Biochemist: Which surface does this nanobody cover on its target, a gene transfer agent family protein from Devosia?

The target sequence is: MHNAFFGDRERDFSLTPHLIPELEKLTGKEIAAIIEGTRRMGYAEMVHAVRLGLIGAGAHPQEAAELVQTYVEAHPLGELHLLALNILTDLWTGTSEGVTDEVAA

The starting binder is: QVQLVESGGGLVQAGGSLRLSCAASGRLPLNYVVGWFRQAPGKEREFVAAILLIWGVGYYADSVKGRFTISRDNAKNTVYLQMNSLKPEDTAVYYCAAGRLSDSISTEEEYDYWGQGTQVTVSS

A model of the two together, with the target as the first chain:
Amino acid sequence: MHNAFFGDRERDFSLTPHLIPELEKLTGKEIAAIIEGTRRMGYAEMVHAVRLGLIGAGAHPQEAAELVQTYVEAHPLGELHLLALNILTDLWTGTSEGVTDEVAA
Amino acid sequence: QVQLVESGGGLVQAGGSLRLSCAASGRLPLNYVVGWFRQAPGKEREFVAAILLIWGVGYYADSVKGRFTISRDNAKNTVYLQMNSLKPEDTAVYYCAAGRLSDSISTEEEYDYWGQGTQVTVSS
Repeated sequence: MHNAFFGDRERDFSLTPHLIPELEKLTGKEIAAIIEGTRRMGYAEMVHAVRLGLIGAGAHPQEAAELVQTYVEAHPLGELHLLALNILTDLWTGTSEGVTDEVAA
Repeated sequence: QVQLVESGGGLVQAGGSLRLSCAASGRLPLNYVVGWFRQAPGKEREFVAAILLIWGVGYYADSVKGRFTISRDNAKNTVYLQMNSLKPEDTAVYYCAAGRLSDSISTEEEYDYWGQGTQVTVSS
């Protein structure tokens, strides 16, 4: 889970693995192509990753879409890019709420 | 406890090039950023460039875009700053820094580890 100031307050972003199929559907691409597209500043990839990050953290889908649209009109694309990469970093490295790591075995 | 050591600084004529290196004493976690900052005499330290280690994606201050390129060699635990078309205003002490990836890469307070700096002097 990533937290960042977004719009008018701090908000949580959680693009969990169960949201990968929806991200693939929205972009028309497989997850590997989405990651590569995000690295290359693909606009659709960045926007969908951030929007689904908001939804995964509990935002209503319509609210998430409006928040992202307002954000991109007011902020440089580089800020969107960094935010999207933060969200993908959490997806790639994983998060474990309330679960001990594998080293504790 | 990672130590960062900069190298590659020196004296160069305007229009010239230098490559700075930042070597880490141990492996940095994948979710870390390595950044370069610089401080000219009498000025505040300013952001130059940063690279996300996991993705290899670089970000640049407007003043250096198109002239500087940041890169990494994860096998050597080293980050490079290739500085081309150098100008006298690039004269500064250059610091390498590392910290956990956050919502800002240009803010000094987000970086936990700092090198001692290397001098770059660009003569006219």

Structural biologist: It covers a mostly helical patch, where the target's Ile35, Leu82, Leu85, Leu88 and Trp92 offer hydrophobic surface alongside the more polar Arg39, His81, Asn86 and Thr89. The binder meets it with CDR2 and CDR3. All the complexes are computed models, so the outcomes are predictions rather than measurements. Numbering runs sequentially along each chain, without an antibody scheme.

Biochemist: Take each design against the running best, initially the starting binder. How does p.Ile54Gly in CDR2 affect affinity?

Structural biologist: No discernible effect is predicted. The binder's Ile54 rests against target Thr89 and Trp92, whereas glycine only grazes target Val99. The binder shifts and its Val57 picks up target His81, which may offset the loss. Isoleucine stays.

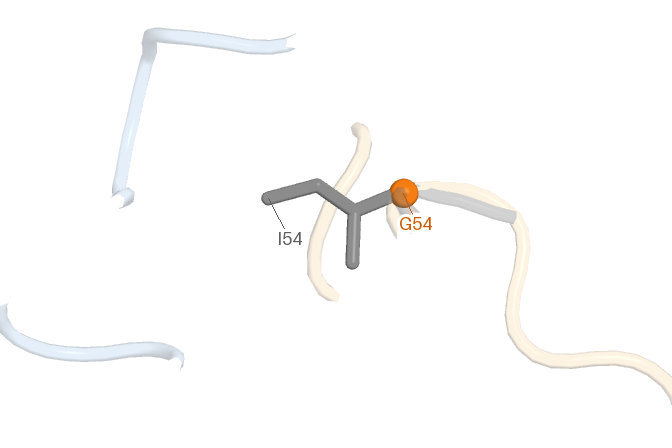
The p.Ile54Gly site, old binder laid onto the new pose, with the old residue gray, the new orange, and no target residue (blue in other close-ups) near enough to draw. Dashes in these pictures mark polar contacts in a single prediction; the discussion ignores those that don't recur across predictions.

Biochemist: What would you anticipate from p.Asp103Tyr in CDR3?

Structural biologist: A large decline in predicted binding. The binder's Asp103 lightly touches target His2, Asn3, Ala4, Leu82 and Asn86. With tyrosine, the binder has no reliable placement, perhaps because the ring is too bulky for that spot.

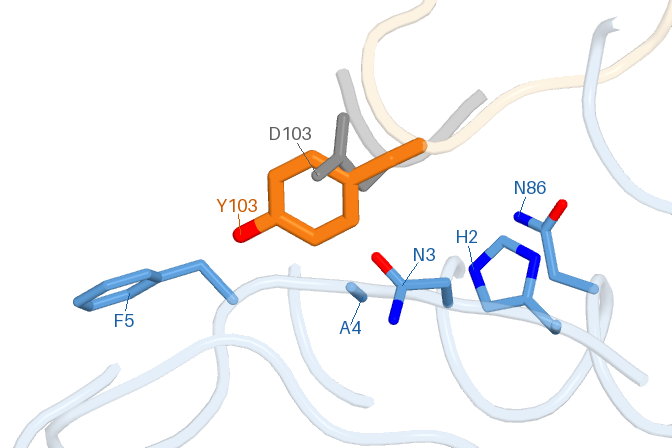
The p.Asp103Tyr mutation with target His2, Asn3, Ala4, Phe5 and Asn86.

Biochemist: Is p.Val57Thr in CDR2 worth synthesizing for tighter binding?

Structural biologist: No, it is predicted to bind far worse. The binder's Val57 sits against target Arg39 and Leu85, and threonine leaves no convincing complex. The two side chains are nearly the same shape, so the likely cost is a hydroxyl where a methyl made nonpolar contact.

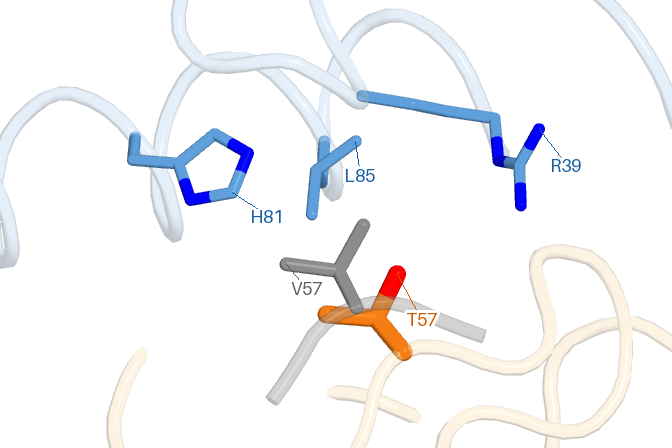
The p.Val57Thr mutation with target Arg39, His81 and Leu85.

Biochemist: Evaluate p.Tyr59Phe, also in CDR2.

Structural biologist: Predicted affinity is about the same, so tyrosine stays. The binder's Tyr59 packs against target His81 and Leu82, hydrogen bonding to the former and to the latter's backbone. Phenylalanine gives up both bonds and lies against target Leu82 and Leu85, while binder Trp55 loses its packing with target Leu85 and Leu88. The hydroxyl seems dispensable.

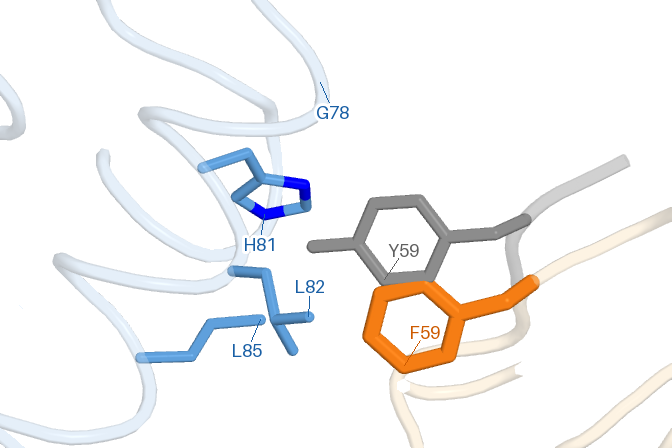
The p.Tyr59Phe mutation with target Gly78, His81, Leu82 and Leu85.

Biochemist: If you tried p.Leu52Ser in CDR2, what would you expect?

Structural biologist: A decline in modelled binding. The binder's Leu52 covers target Leu82 and Leu85, but serine makes no lasting contact. Binder Trp55 also loses its hold on target Arg39 and Trp92. A new hydrogen bond from binder Asp103 to target Asn86 apparently cannot make up for this.

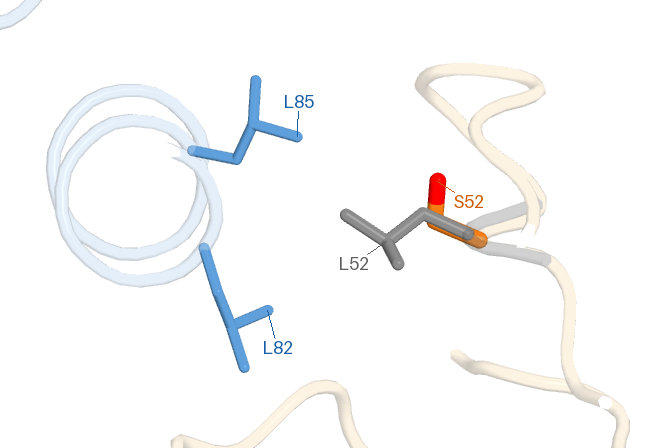
The p.Leu52Ser mutation with target Leu82 and Leu85.

Biochemist: Would p.Leu52Gly be worth making?

Structural biologist: No, predicted binding is much worse. Glycine also abandons the two target leucines, and the binder moves. Its Tyr59 loses both hydrogen bonds and its Leu101 leaves target Thr89, although its Val57 and Asp103 gain contacts with target His81 and Asn86, respectively. Leu52 may help position the surrounding interface.

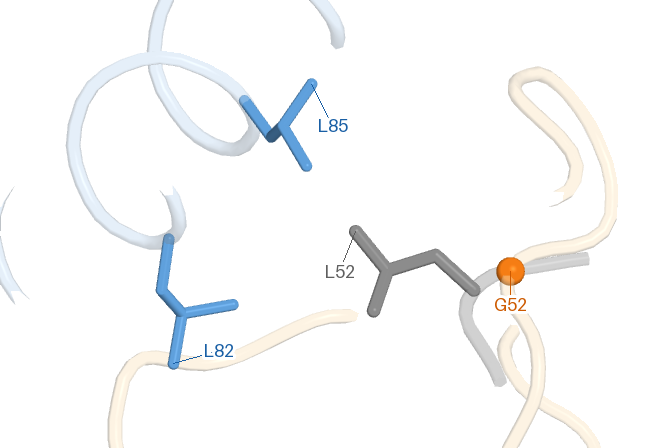
The p.Leu52Gly mutation with target Leu82 and Leu85.

Biochemist: What does p.Trp55Leu in CDR2 do to affinity?

Structural biologist: Predicted affinity falls steeply. The binder's Trp55 spans target Ile35, Arg39, Leu85, Leu88, Thr89 and Trp92, with a hydrogen bond to Thr89 and another from its backbone to Arg39. The leucine design cannot be placed with confidence. Though hydrophobic, leucine is probably too small for this surface, and it lacks the indole's hydrogen bond donor.

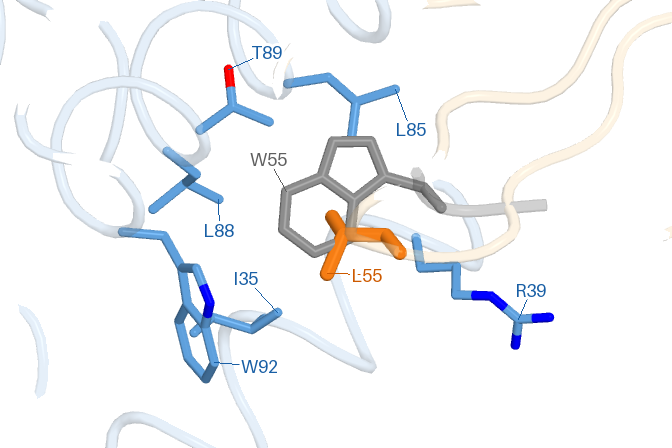
The p.Trp55Leu mutation with target Ile35, Arg39, Leu85, Leu88, Thr89 and Trp92.

Biochemist: Back at binder position 54, what do you anticipate from p.Ile54Thr?

Structural biologist: A predicted decline. Threonine keeps isoleucine's contact with target Trp92 but loses Thr89. A polar group may suit this spot poorly; smaller size alone is an incomplete explanation, since glycine is tolerated in a shifted pose.

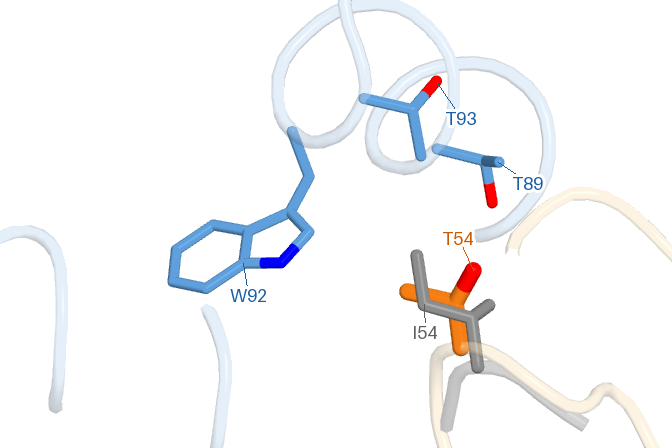
The p.Ile54Thr mutation with target Thr89, Trp92 and Thr93.

Biochemist: Is p.Ser104Pro in CDR3 a candidate for synthesis?

Structural biologist: No, it is expected to bind far worse. The binder's Ser104 has no consistent contact with the target, yet proline leaves the binding arrangement uncertain. Contacts do not explain this; proline's restricted backbone may distort the loop.

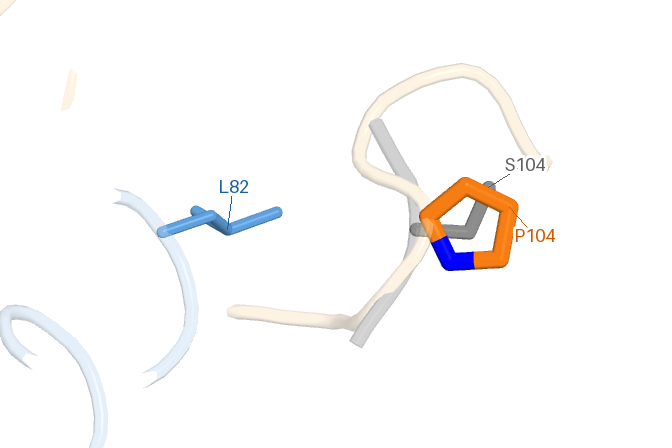
The p.Ser104Pro mutation with target Leu82.

Biochemist: Assess the effect of p.Tyr59Thr.

Structural biologist: Computed affinity drops sharply. The binder loses the ring that lies on target His81 and Leu82, and no dependable pose emerges. Since phenylalanine is tolerated, a large aromatic side chain seems to matter more here than a hydroxyl.

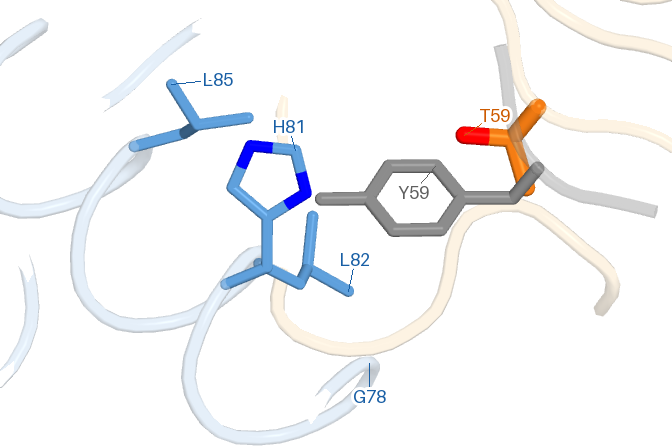
The p.Tyr59Thr mutation with target Gly78, His81, Leu82 and Leu85.

Biochemist: What outcome would p.Leu101Pro in CDR3 bring?

Structural biologist: A large predicted decline. The binder's Leu101 leans on target Asn86 and Thr89, while proline merely brushes Leu82 and Asn86. Binder Asp103 gains packing against target Phe5, but losing leucine's reach and constraining the backbone probably cost more.

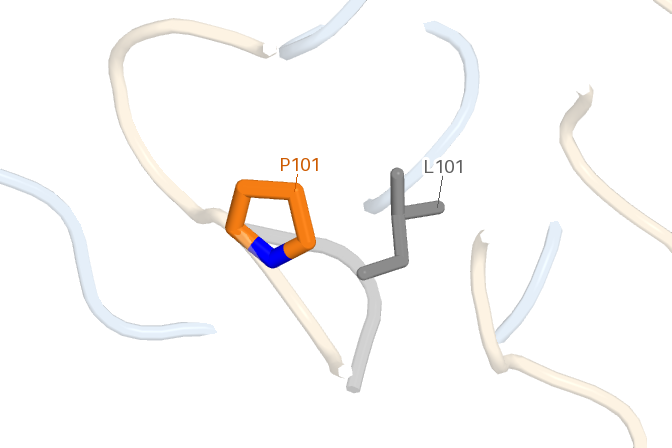
The p.Leu101Pro site, old binder laid onto the new pose, with no target residue near enough to draw.

Biochemist: Should I synthesize p.Leu52Tyr for tighter binding?

Structural biologist: No, it is predicted to bind worse. Tyrosine retains target Leu82 and Leu85, adds packing with Asn86, and hydrogen bonds to Asn86 and Thr89. The pose changes, with gains that include a salt bridge between binder Arg100 and target Asp90. However, binder Tyr59 leaves target Leu82, and binder Leu101 trades packing against target Asn86 for a backbone hydrogen bond. The extra polar bonds may not repay the rearrangement.

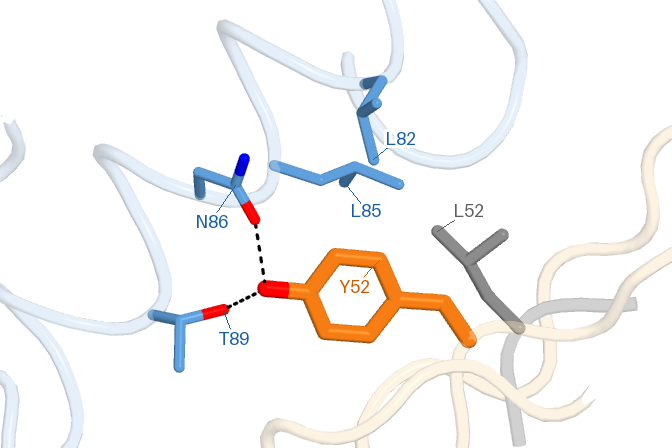
The p.Leu52Tyr mutation with target Leu82, Leu85, Asn86 and Thr89.

Biochemist: How does affinity respond to p.Asn31Gln in CDR1?

Structural biologist: There is no discernible predicted change. The binder's Asn31 skims target Thr89, and the longer glutamine hydrogen bonds to the backbone of target Glu97. That loop may be equally well satisfied by water. The starting binder remains the running best.

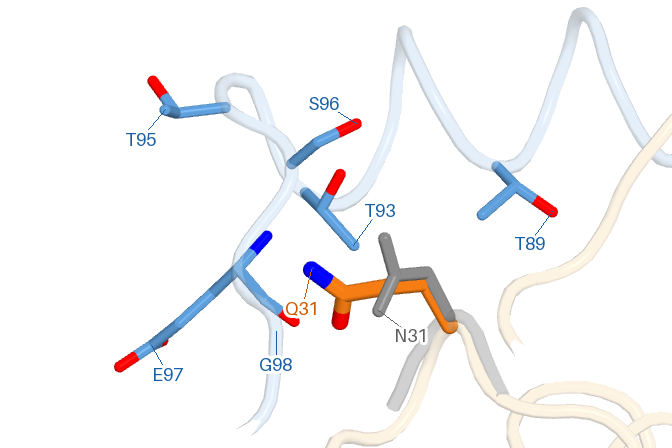
The p.Asn31Gln site, old binder laid onto the new pose, with target residues including Thr89, Ser96 and Glu97.

Biochemist: And if you tried p.Leu30Arg next door?

Structural biologist: An improvement is predicted, and this design becomes the running best. The binder's Leu30 makes no stable target contact, and arginine only just reaches target Trp92. So faint a contact hardly explains the gain, though a charged side chain may suit an exposed position better.

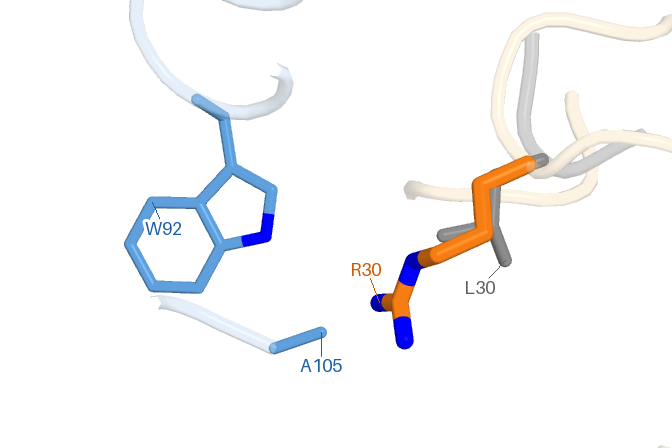
The p.Leu30Arg mutation with target Trp92 and Ala105.

Biochemist: With that carried forward, is p.Val57Leu worth making?

Structural biologist: Yes, it is predicted to bind better, and it joins the running best. In this background, binder Val57 packs only against target Leu85, while leucine reaches Arg39 too. Longer nonpolar reach plausibly helps, even though binder Leu52 loses target Leu82 and Leu85, and binder Trp55 loses a hydrogen bond to the target's Leu85 backbone.

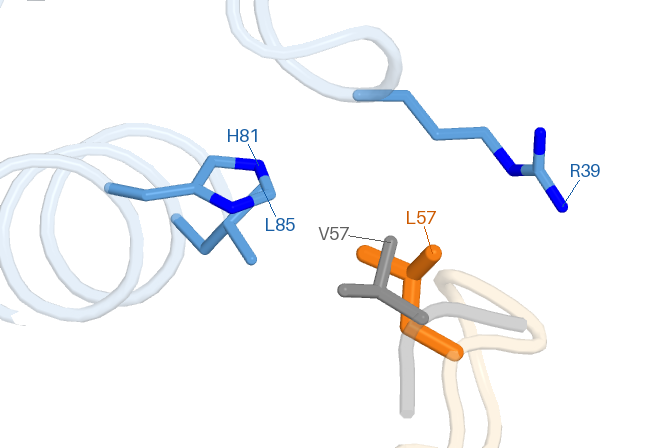
The p.Val57Leu mutation with target Arg39, His81 and Leu85.

Biochemist: Evaluate adding p.Gly56Asp in CDR2.

Structural biologist: Modelled affinity is essentially unchanged. The binder's Gly56 has only glancing contact with target Arg39, and aspartate forms a backbone hydrogen bond to it. Despite the opposite charges, no salt bridge appears, which may be why nothing is gained. Glycine stays.

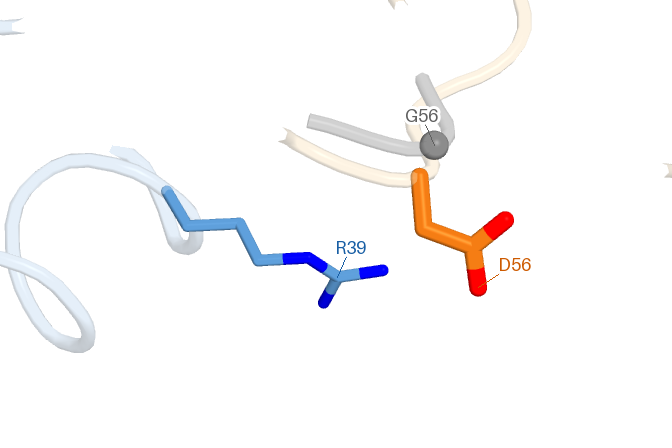
The p.Gly56Asp mutation with target Arg39.

Biochemist: What would you expect from p.Ile54Leu?

Structural biologist: An improvement in predicted binding, giving a new running best. By this stage binder Ile54 packs only against target Trp92, and leucine engages both Trp92 and Thr89. Moving the branch point away from the backbone seems to fit the same hydrophobic volume better against the helix.

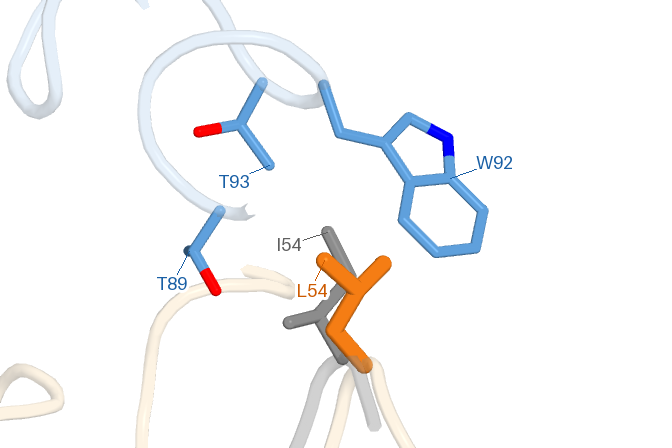
The p.Ile54Leu mutation with target Thr89, Trp92 and Thr93.

Biochemist: Is p.Leu54Pro then worth synthesizing?

Structural biologist: No, its predicted binding is far worse. Proline keeps target Thr89 but loses Trp92. Glycine gives up that contact without penalty in the starting background, so proline's constraint on the backbone beside binder Trp55 may also matter.

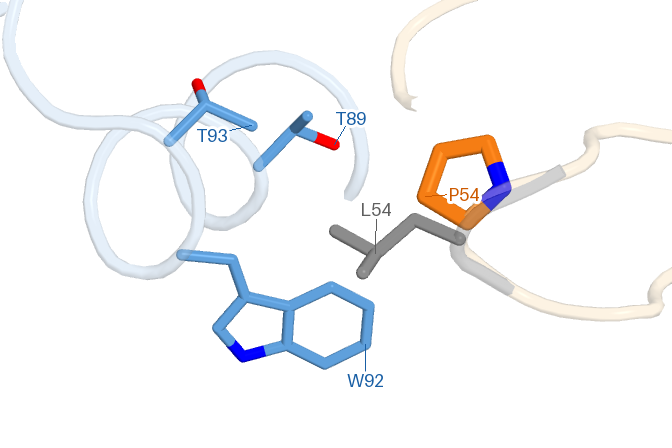
The p.Leu54Pro mutation with target Thr89, Trp92 and Thr93.

Biochemist: What is the effect of p.Leu57Gln on affinity?

Structural biologist: A large predicted decrease. Glutamine keeps target Leu85 but exchanges Arg39 for His81. Binder Leu52 regains target Leu85, and binder Tyr59 regains target His81 and Leu82, without rescuing the design. Together with threonine, this suggests that binder position 57 needs a nonpolar side chain.

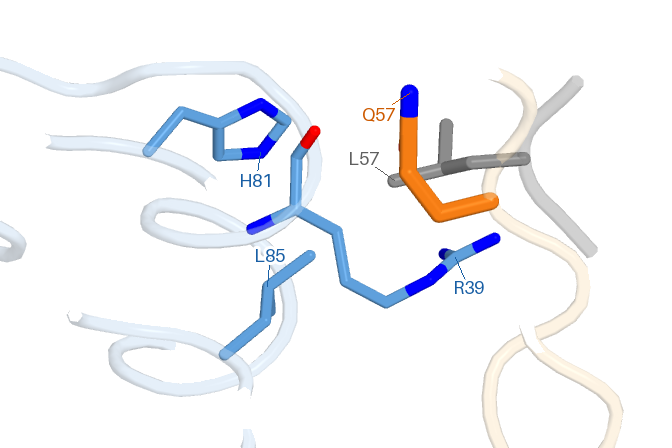
The p.Leu57Gln mutation with target Arg39, His81 and Leu85.

Biochemist: Which design is best overall?

Structural biologist: The one combining p.Leu30Arg, p.Ile54Leu and p.Val57Leu. It is predicted to bind far better than the starting binder, with a confidently modelled interface.

Its sequence is: QVQLVESGGGLVQAGGSLRLSCAASGRLPRNYVVGWFRQAPGKEREFVAAILLLWGLGYYADSVKGRFTISRDNAKNTVYLQMNSLKPEDTAVYYCAAGRLSDSISTEEEYDYWGQGTQVTVSS

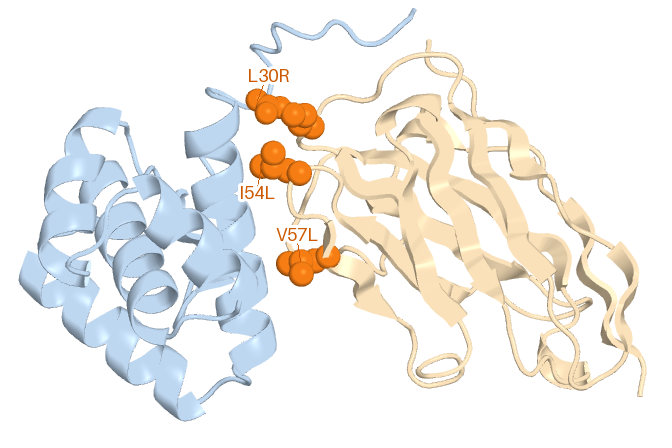
The final complex, target pale blue and binder pale orange, with the side chains from p.Leu30Arg, p.Ile54Leu and p.Val57Leu as orange spheres.

Biochemist: So what does this target want from a binder?

Structural biologist: The predictions favor a hydrophobic CDR2 centred on Trp55, which covers target Ile35, Arg39, Leu85, Leu88 and Trp92 and hydrogen bonds to Arg39 and Thr89. Leucine is preferred on either side, at binder position 54 against target Thr89 and Trp92, and at 57 against target Arg39 and Leu85.

In CDR3, Leu101 rests on target Asn86 and Thr89, the binder's Ser102 backbone bonds to target Asn86, and its Asp103 bonds to target His2 and Asn86. In CDR1, Pro29 meets target Val99, and arginine is favored at binder position 30 for unclear reasons. Results in the starting background also support keeping the binder's Leu52 and an aromatic ring at 59, although neither is among the final contacts.

The predictions argue against shrinking the binder's Trp55, and against polar side chains at 57, threonine at 54, tyrosine at 103 and proline at 54, 101 or 104. Overall, they favor well-fitted nonpolar packing over simply adding hydrogen bonds.